# Tuning a nanobody against a universal stress protein

The target is a universal stress protein from Microbacteriaceae, or possibly one domain of it: MTENTNSPREIVEPFSDTSKPIIVGVDGSDISLAAFRHAAHLAPALGLKLVALALWDYPTSIYDVYQPSPGWSPESDAQKVLDEATQTVLGDTRPDWFRSEVLRGIPTRALIGESESASMLVLGSRGLGGFTGMLLGSVSRTVSAHAKCPVLIVHADAADDETKRPAGK

The starting nanobody: QVQLAETGGGLVQPGGARTLSCAASESTDILIMMGWYRQAPGKPRELVAEIYNNGVINYGDSLKGRFTISRDNAANTVNLQMNNLAPEDTALYYCNALYLSGLIVTLYWGQGTQVTVSS

Computed backbone of the complex, before any changes:
Amino acid sequence: MTENTNSPREIVEPFSDTSKPIIVGVDGSDISLAAFRHAAHLAPALGLKLVALALWDYPTSIYDVYQPSPGWSPESDAQKVLDEATQTVLGDTRPDWFRSEVLRGIPTRALIGESESASMLVLGSRGLGGFTGMLLGSVSRTVSAHAKCPVLIVHADAADDETKRPAGK
Amino acid sequence: QVQLAETGGGLVQPGGARTLSCAASESTDILIMMGWYRQAPGKPRELVAEIYNNGVINYGDSLKGRFTISRDNAANTVNLQMNNLAPEDTALYYCNALYLSGLIVTLYWGQGTQVTVSS
Repeated sequence: MTENTNSPREIVEPFSDTSKPIIVGVDGSDISLAAFRHAAHLAPALGLKLVALALWDYPTSIYDVYQPSPGWSPESDAQKVLDEATQTVLGDTRPDWFRSEVLRGIPTRALIGESESASMLVLGSRGLGGFTGMLLGSVSRTVSAHAKCPVLIVHADAADDETKRPAGK
Repeated sequence: QVQLAETGGGLVQPGGARTLSCAASESTDILIMMGWYRQAPGKPRELVAEIYNNGVINYGDSLKGRFTISRDNAANTVNLQMNNLAPEDTALYYCNALYLSGLIVTLYWGQGTQVTVSS
């Protein structure tokens, strides 16, 4: 016991377990990319690994009606979104503290489940599991209320401008 | 709710120096990080410097060696010493801070303080 009782309250014990990564939810929206950028910034600074997580759900009726190409699946679409987001945020480099993962599930339940093994969840204020870009996401609200780890919600005004240039001039 | 108050902006001659200061209002929340970003007109906001509770310091890529961040732990205050200022350093400088309250992590921003480098 070497802790000094006169120390400031800002000592952050939740981030000392390096076996628990930061997990960022990615759906390809601009706000989820901003969340990804924040998480990629925080993880090495805190000495933690980062997992970028894309989620998909598999409604059987969509496969009966919509099949855009051979080999397409909701999983392969989620993987493509995750690959494009990773390219956008990390470029050509894949640091040893980073990995990506595609997971099947309802976003709220899956993210709350993943929070049990995470140091922090990082999410955009909207986008995951809803219509993109238009509404404060019920996923982010529900996950924030029920997660088992700290949650950072990234809002549009912090969204990107420090590290991103518009794709077109 | 945490409030961040920046001071120290103003007009400075090329080659000059300036110290920016940011004080965080009192809070029972756990401070994770304090830092500085800047935004010049027509450009994206970019990292200048940040300091974490674990002692890690990060600087923006274009600012190596000229800027130094330090933190006064007792006062919840972060300082940015800027040396050898050039017209390219003209920008609105924002303080930010990351706090943990229960299980909610919140990023706060100040209103910004202008630094203008001109002859």

Both chains are numbered sequentially, without an antibody numbering scheme. Every structure here is predicted, and every binding outcome is calculated from those models rather than measured.

The site spans the target's N-terminal loop around Arg9 to Phe15, a helix carrying His41 to Leu46, and a strand around Val151. The nanobody's binding loops, CDR1, CDR2 and CDR3, meet these in that order. Each trial mutates the best nanobody so far, called the current lead.

## Leu100Arg

Can arginine replace CDR3's Leu100, which rests against target Pro14 and Pro150? Computed binding goes down sharply, and no reliable pose emerges. The nonpolar proline rings probably offer a charged group little compensation for leaving water.

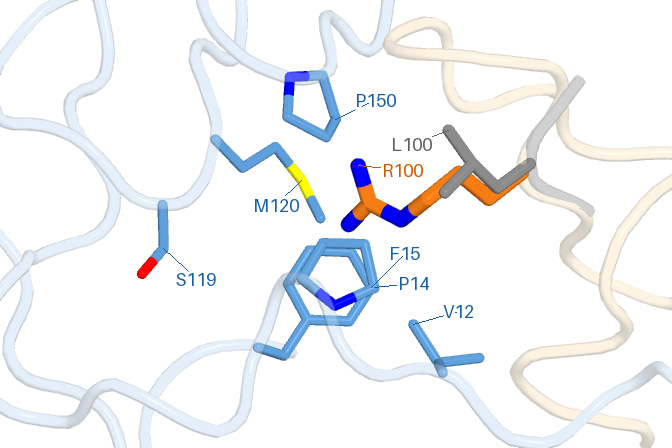
Leu100Arg is overlaid on the earlier pose near target Pro14 and Pro150, with the old side chain gray, the new one orange and target residues blue. In every panel, a dashed line is a polar contact in that particular model; only those that persist from model to model count as bonds in the text.

## Thr28Trp, Tyr52Trp and Leu100Phe

Thr28's backbone hydrogen-bonds to target Arg9, Tyr52 lies against target Leu42, Ala45 and Leu46, and Leu100 meets the target prolines. What do larger aromatic residues do here? They are predicted to destabilize the complex greatly, leaving its arrangement uncertain. Crowding is plausible, but no single mutation can be blamed.

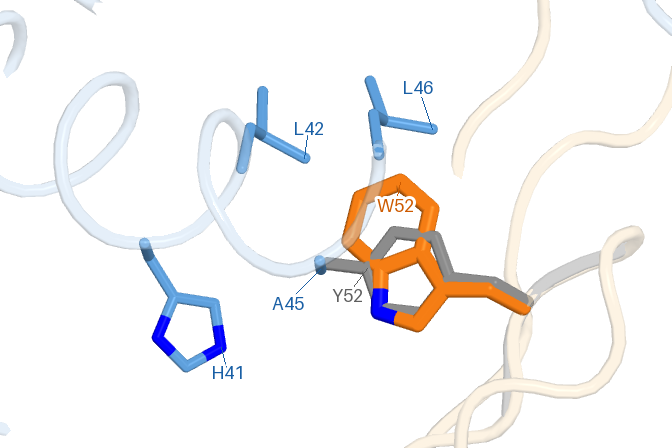
Tyr52Trp is overlaid on the earlier pose beside target His41, Leu42, Ala45 and Leu46.

## Leu31Asn

CDR1's Leu31 makes no consistent target contact, so does asparagine change anything? The variant is predicted to bind far worse, with no dependable pose. Contacts do not explain this, though leucine may help shape the loop.

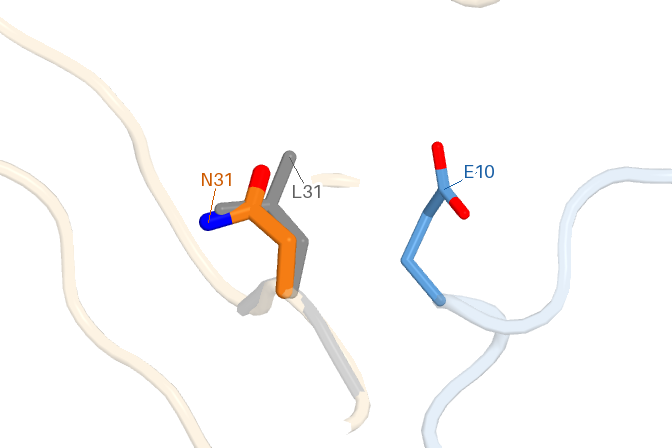
Leu31Asn is overlaid on the earlier pose near target Glu10.

## Thr28Val, Asn53Gly and Tyr99Phe

What happens when these nanobody positions lose their polar groups? Only Thr28 has a steady contact, its backbone bond to target Arg9. Computed binding goes up, and all three mutations enter the current lead.

Val28 now just grazes target Arg9, Gly53 brushes target Ile11 to Glu13, and Phe99 makes no lasting contact. Glycine may let the target loop settle closer, though its effect is not isolated.

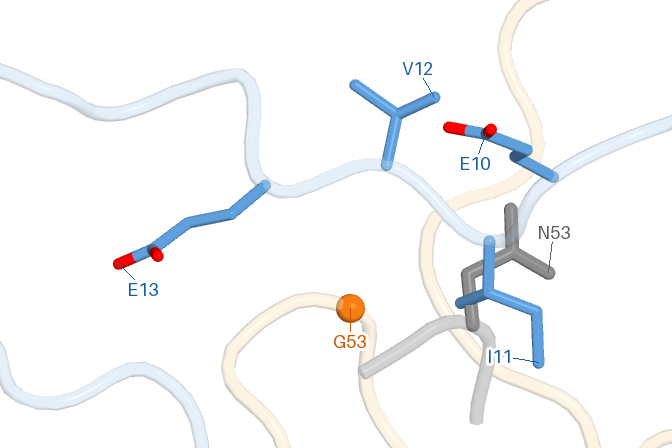
Asn53Gly is shown beside target Glu10 to Glu13.

## Leu31Asp, Gly53Asp and Phe99Tyr

In the current lead, Leu31 touches target Ile11 and pairs backbones with target Val12. Gly53 skims the same loop, while Phe99 stays clear. How do two aspartates and a restored tyrosine fare? Computed binding drops steeply, and the pose is unresolved. Negative charges near target Glu10 and Glu13 may contribute.

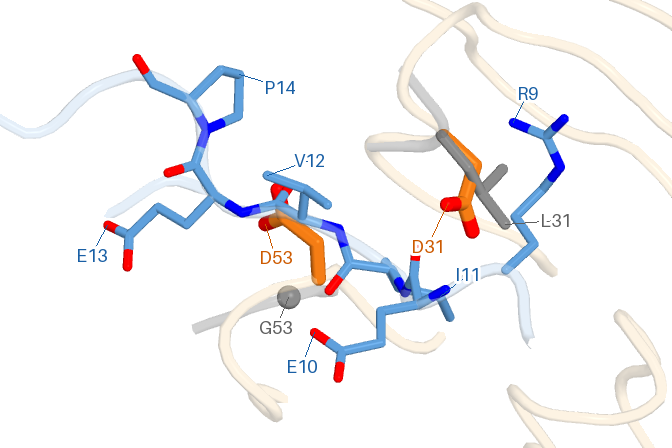
Gly53Asp and Leu31Asp are overlaid on the earlier pose along target Arg9 to Pro14.

## Leu103Asn

CDR3's Leu103 lies against target Lys148, Cys149 and Pro150 and pairs backbones with target Val151. Does a polar residue of similar size suit this spot? Asparagine is predicted to stabilize the complex and joins the current lead.

Asn103 keeps the pairing and adds hydrogen bonds to the backbone of target Ala147 and Cys149, probably satisfying polar groups that leucine cannot. Elsewhere, nanobody Asn76 gains a bond to target Arg9, while nanobody Ile32 and Leu100 lose contact with target Phe15 and Pro14, respectively.

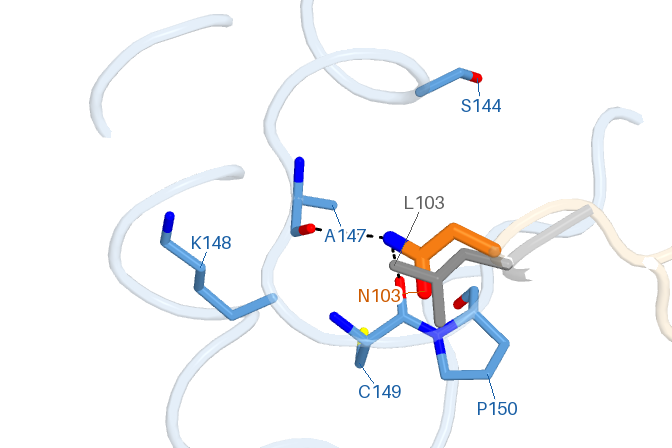
Leu103Asn is shown with target Ala147 to Pro150.

## Glu50Thr, Asn54Ile and Phe99Tyr

In CDR2, Glu50 hydrogen-bonds to target His41, while Asn54 touches target Glu13 and bonds to the backbone of target Ala45. What if both change, along with the noncontacting Phe99? The result is predicted to bind much worse.

The pose shifts, with Thr50 bonding to target Ala45's backbone and Ile54's backbone to target Glu13. These bonds apparently fail to make up for the original grip on the helix.

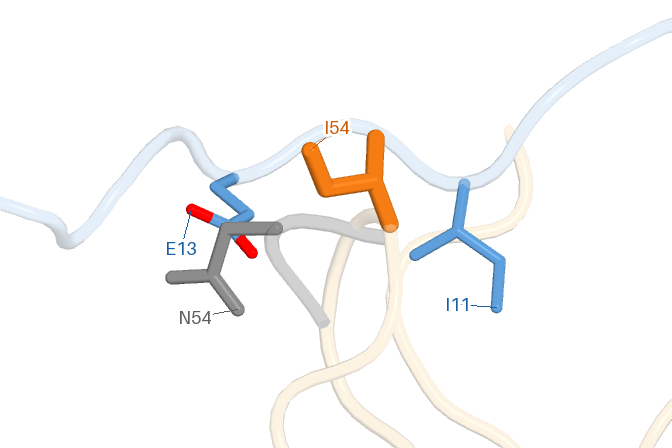
Asn54Ile is shown near target Ile11 and Glu13, with the old binder overlaid on the new pose.

## Glu50Thr, Val56Arg and Asn103Tyr

Glu50 bonds to target His41, Val56 touches target Ala45, and Asn103 bonds to the target backbone. Can other side chains serve? Computed binding goes down a long way.

Thr50 has no steady partner, and Arg56 bonds to target Pro44's backbone. Tyr103 covers target Ala147 to Pro150, keeping the backbone pairing but losing asparagine's extra bonds. The losses at nanobody positions 50 and 103 probably outweigh the gains.

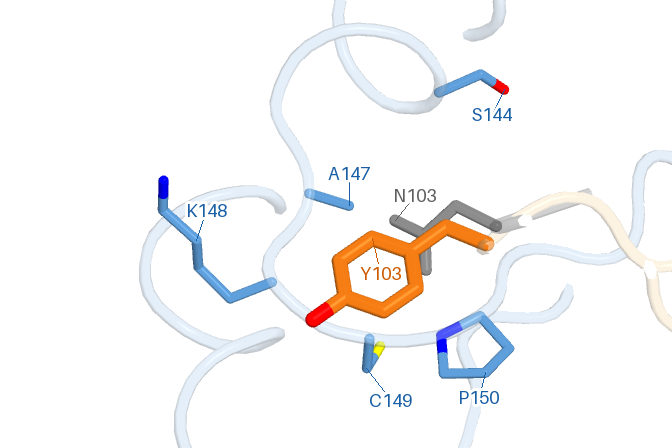
Asn103Tyr is shown with target Ala147 to Pro150.

## Ile32Tyr

Is there room for tyrosine where CDR1's Ile32 meets target Pro14? The mutation is predicted to destabilize the complex. Tyr32 reaches target Pro14, Phe15 and Met120, so broader contact is no guarantee of improvement. Its bulk or hydroxyl may sit poorly in this nonpolar patch.

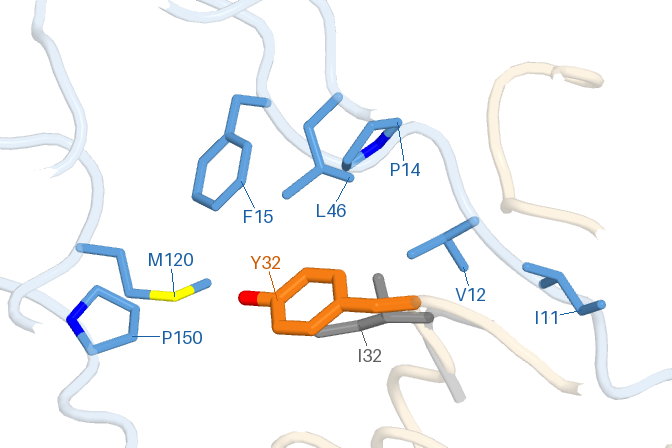
Ile32Tyr is shown among target Pro14, Phe15 and Met120.

## Ser27Arg, Leu31Ile and Met33Lys

Ser27's backbone bonds to target Arg9, Leu31 holds target Arg9, Ile11 and Val12, and Met33 grazes target Ile11. What follows from changing all three? Computed binding stays about level, and the current lead stands.

In a shifted pose, Arg27 and Ile31 disengage and Lys33 brushes target His41 and Leu42. New contacts, including nanobody Ile30 with target Pro14, may compensate.

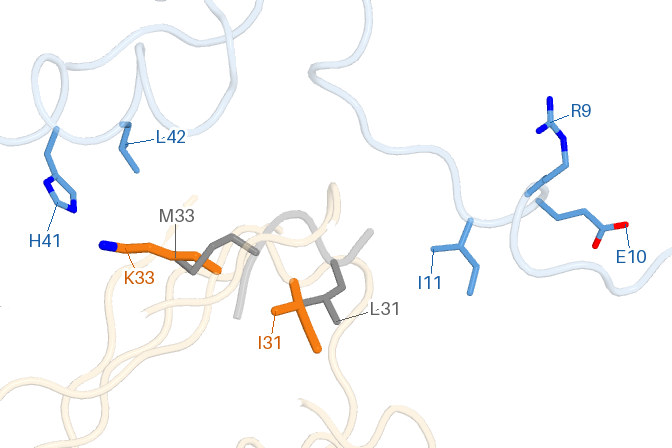
Leu31Ile and Met33Lys are shown with target Arg9, Ile11, His41 and Leu42.

## Val28His

Val28 has no regular target partner in the current lead. Does histidine make a difference? Predicted binding hardly moves, so valine stays. His28 only skims target Arg9, suggesting a peripheral position.

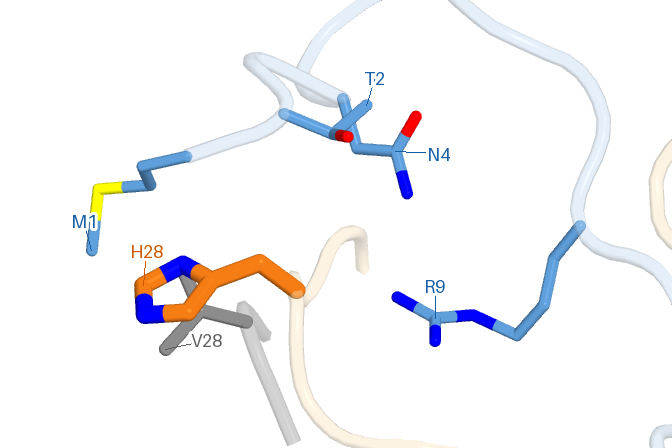
Val28His is shown near target Asn4 and Arg9.

## Ile30Met, Ile51Arg and Phe99Leu

Ile30 rests on target Val12, Ile51 grazes target Ile11, and Phe99 has no steady contact. How does replacing them play out? The variant is predicted to bind about as well and is not kept.

The pose shifts, and Met30 meets target Ile11 and Pro14, while Arg51 and Leu99 find no lasting partner. Nanobody Leu31 loses its backbone pairing, perhaps offset by the new packing.

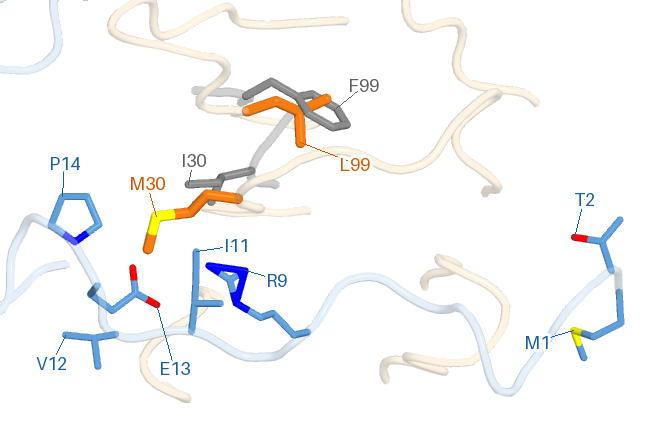
Ile30Met and Phe99Leu are shown with target residues including Ile11, Val12 and Pro14.

## Glu26Trp

What does tryptophan do in place of CDR1's Glu26, which lightly contacts target Arg9? Computed binding is essentially unchanged, and glutamate remains. Trp26 reaches target Asn4, but touching a probably flexible chain end may be worth little.

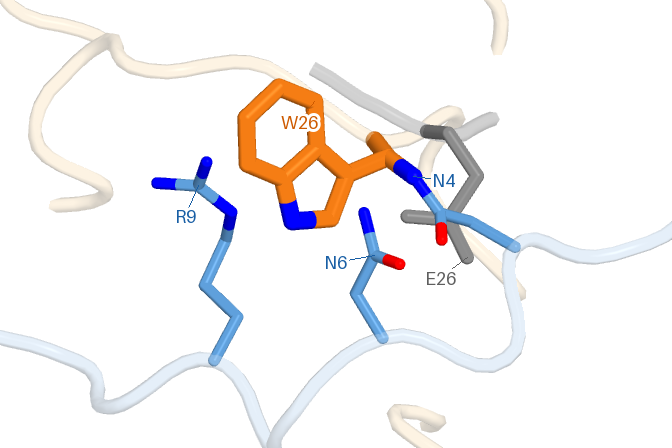
Glu26Trp is shown near target Asn4, Asn6 and Arg9.

## Ile104Glu

CDR3's Ile104 only brushes target Ser144 and Val151. Can it carry a charge? Glutamate is predicted to destabilize the complex severely, and no trustworthy pose remains. A partly buried charge may disrupt the backbone pairing on either side.

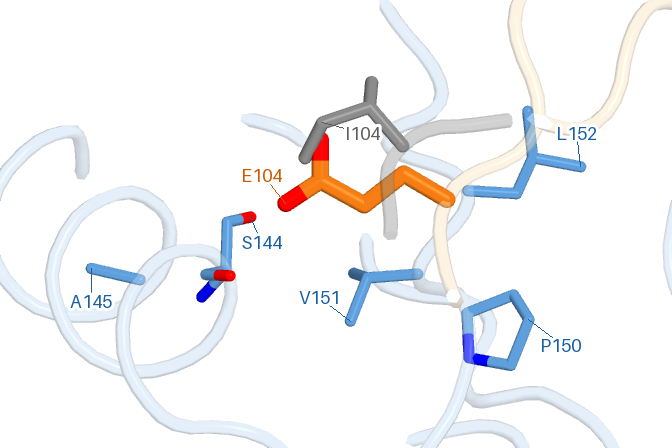
Ile104Glu is overlaid on the earlier pose near target Ser144 and Val151.

## Ile104Trp

What about tryptophan at that same lightly engaged position? Computed binding holds roughly steady, so isoleucine stays. Trp104 lies against target Ser144 and Ile153. Taken with the glutamate result, this suggests that hydrophobic character matters more here than size.

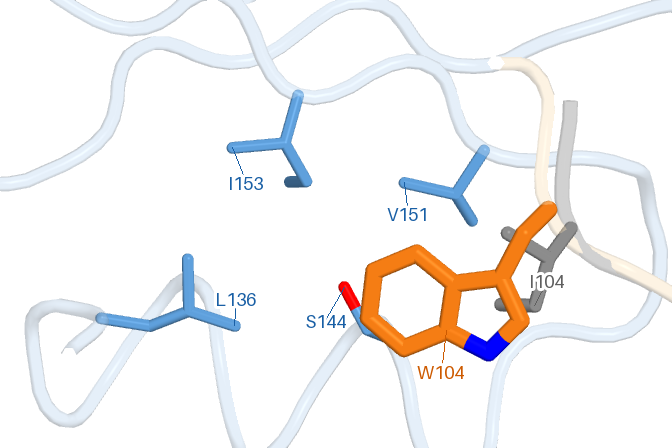
Ile104Trp is shown with target Ser144, Val151 and Ile153.

## Leu31Phe, Ile32Thr and Gly53Ser

Leu31 holds target Arg9, Ile11 and Val12, Ile32 touches target Pro14, and Gly53 skims the same loop. Can this face be reshaped? The variant is predicted to bind far worse and cannot be placed reliably. Added bulk at nanobody positions 31 and 53, or polarity at 32, could be responsible.

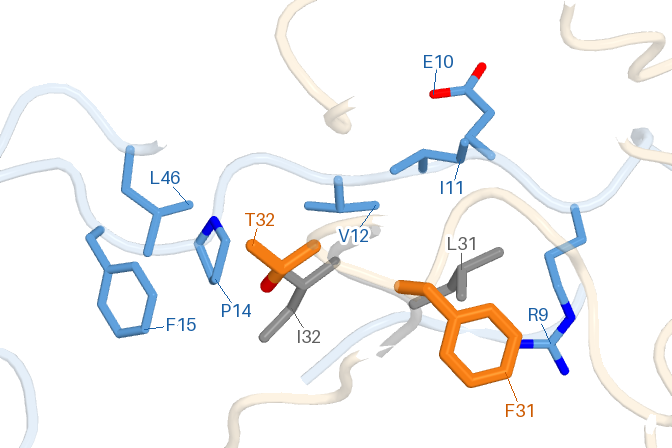
Ile32Thr and Leu31Phe are overlaid on the earlier pose near target Ile11, Val12 and Pro14.

## Ser27Ile, Ile30Leu and Tyr52Asp

Ser27 bonds to target Arg9, Ile30 touches target Val12, and Tyr52 covers the target helix. What comes of swapping them together? Computed binding goes down heavily.

The nanobody shifts, leaving Ile27 disengaged, Leu30 against target Pro14 and Asp52 scarcely reaching target Leu46. Trading an aromatic ring for a charge on a hydrophobic surface is a likely cause, though it is not tested alone.

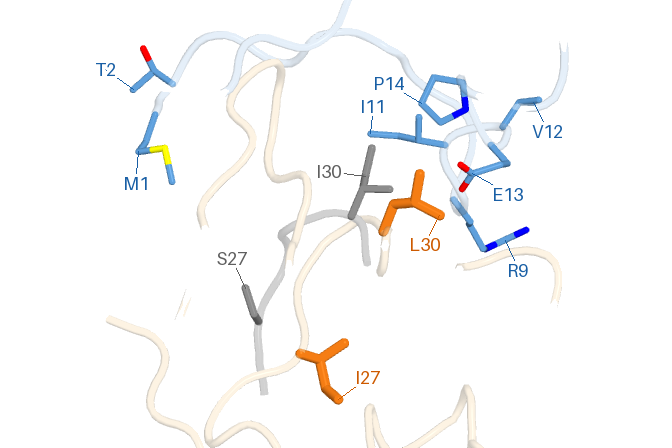
Ile30Leu and Ser27Ile are shown with target Arg9, Val12 and Pro14.

## The resulting design

The best design carries Thr28Val, Asn53Gly, Tyr99Phe and Leu103Asn. It is predicted to bind far better than the starting nanobody, with a confidently modelled interface.

Its sequence: QVQLAETGGGLVQPGGARTLSCAASESVDILIMMGWYRQAPGKPRELVAEIYGNGVINYGDSLKGRFTISRDNAANTVNLQMNNLAPEDTALYYCNALFLSGNIVTLYWGQGTQVTVSS

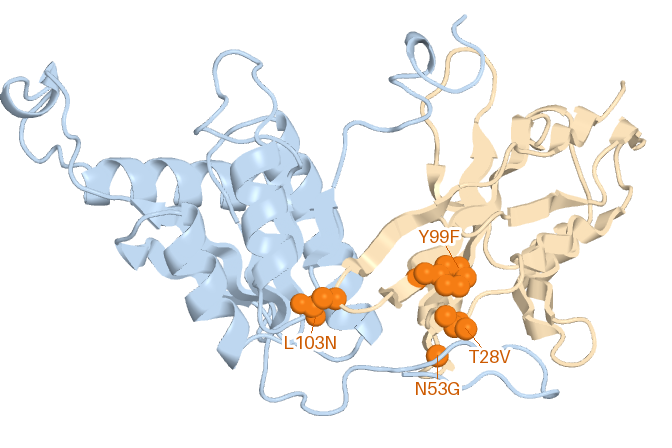
The whole complex shows the target in pale blue and the nanobody in pale orange, with mutated side chains as orange spheres.

## What this target wants

At the target strand, the predictions favor backbone pairing between nanobody residues 103 and 105 and target Val151. Asparagine at 103 adds hydrogen bonds and is the only improvement traced to a single mutation. Its surroundings favor nonpolar side chains: Leu100 against target Pro150, isoleucine or tryptophan at 104, and Val105 against target Met120, Val151 and Leu152.

At the helix, the favored design keeps Glu50 bonded to target His41 and Asn54 to the backbone of target Ala45, while nanobody Tyr52, Val56 and Leu98 cover the hydrophobic face. Along the target's N-terminal loop, the predictions favor aliphatic residues at nanobody positions 30 to 32 and, less certainly, glycine at 53. The single mutations at nanobody positions 26 and 28 change little.

The models argue against arginine at nanobody position 100, glutamate at 104, asparagine at 31 and tyrosine at 32. Replacing nanobody Glu50 or Tyr52 also looks risky, although that evidence comes only from combined mutations.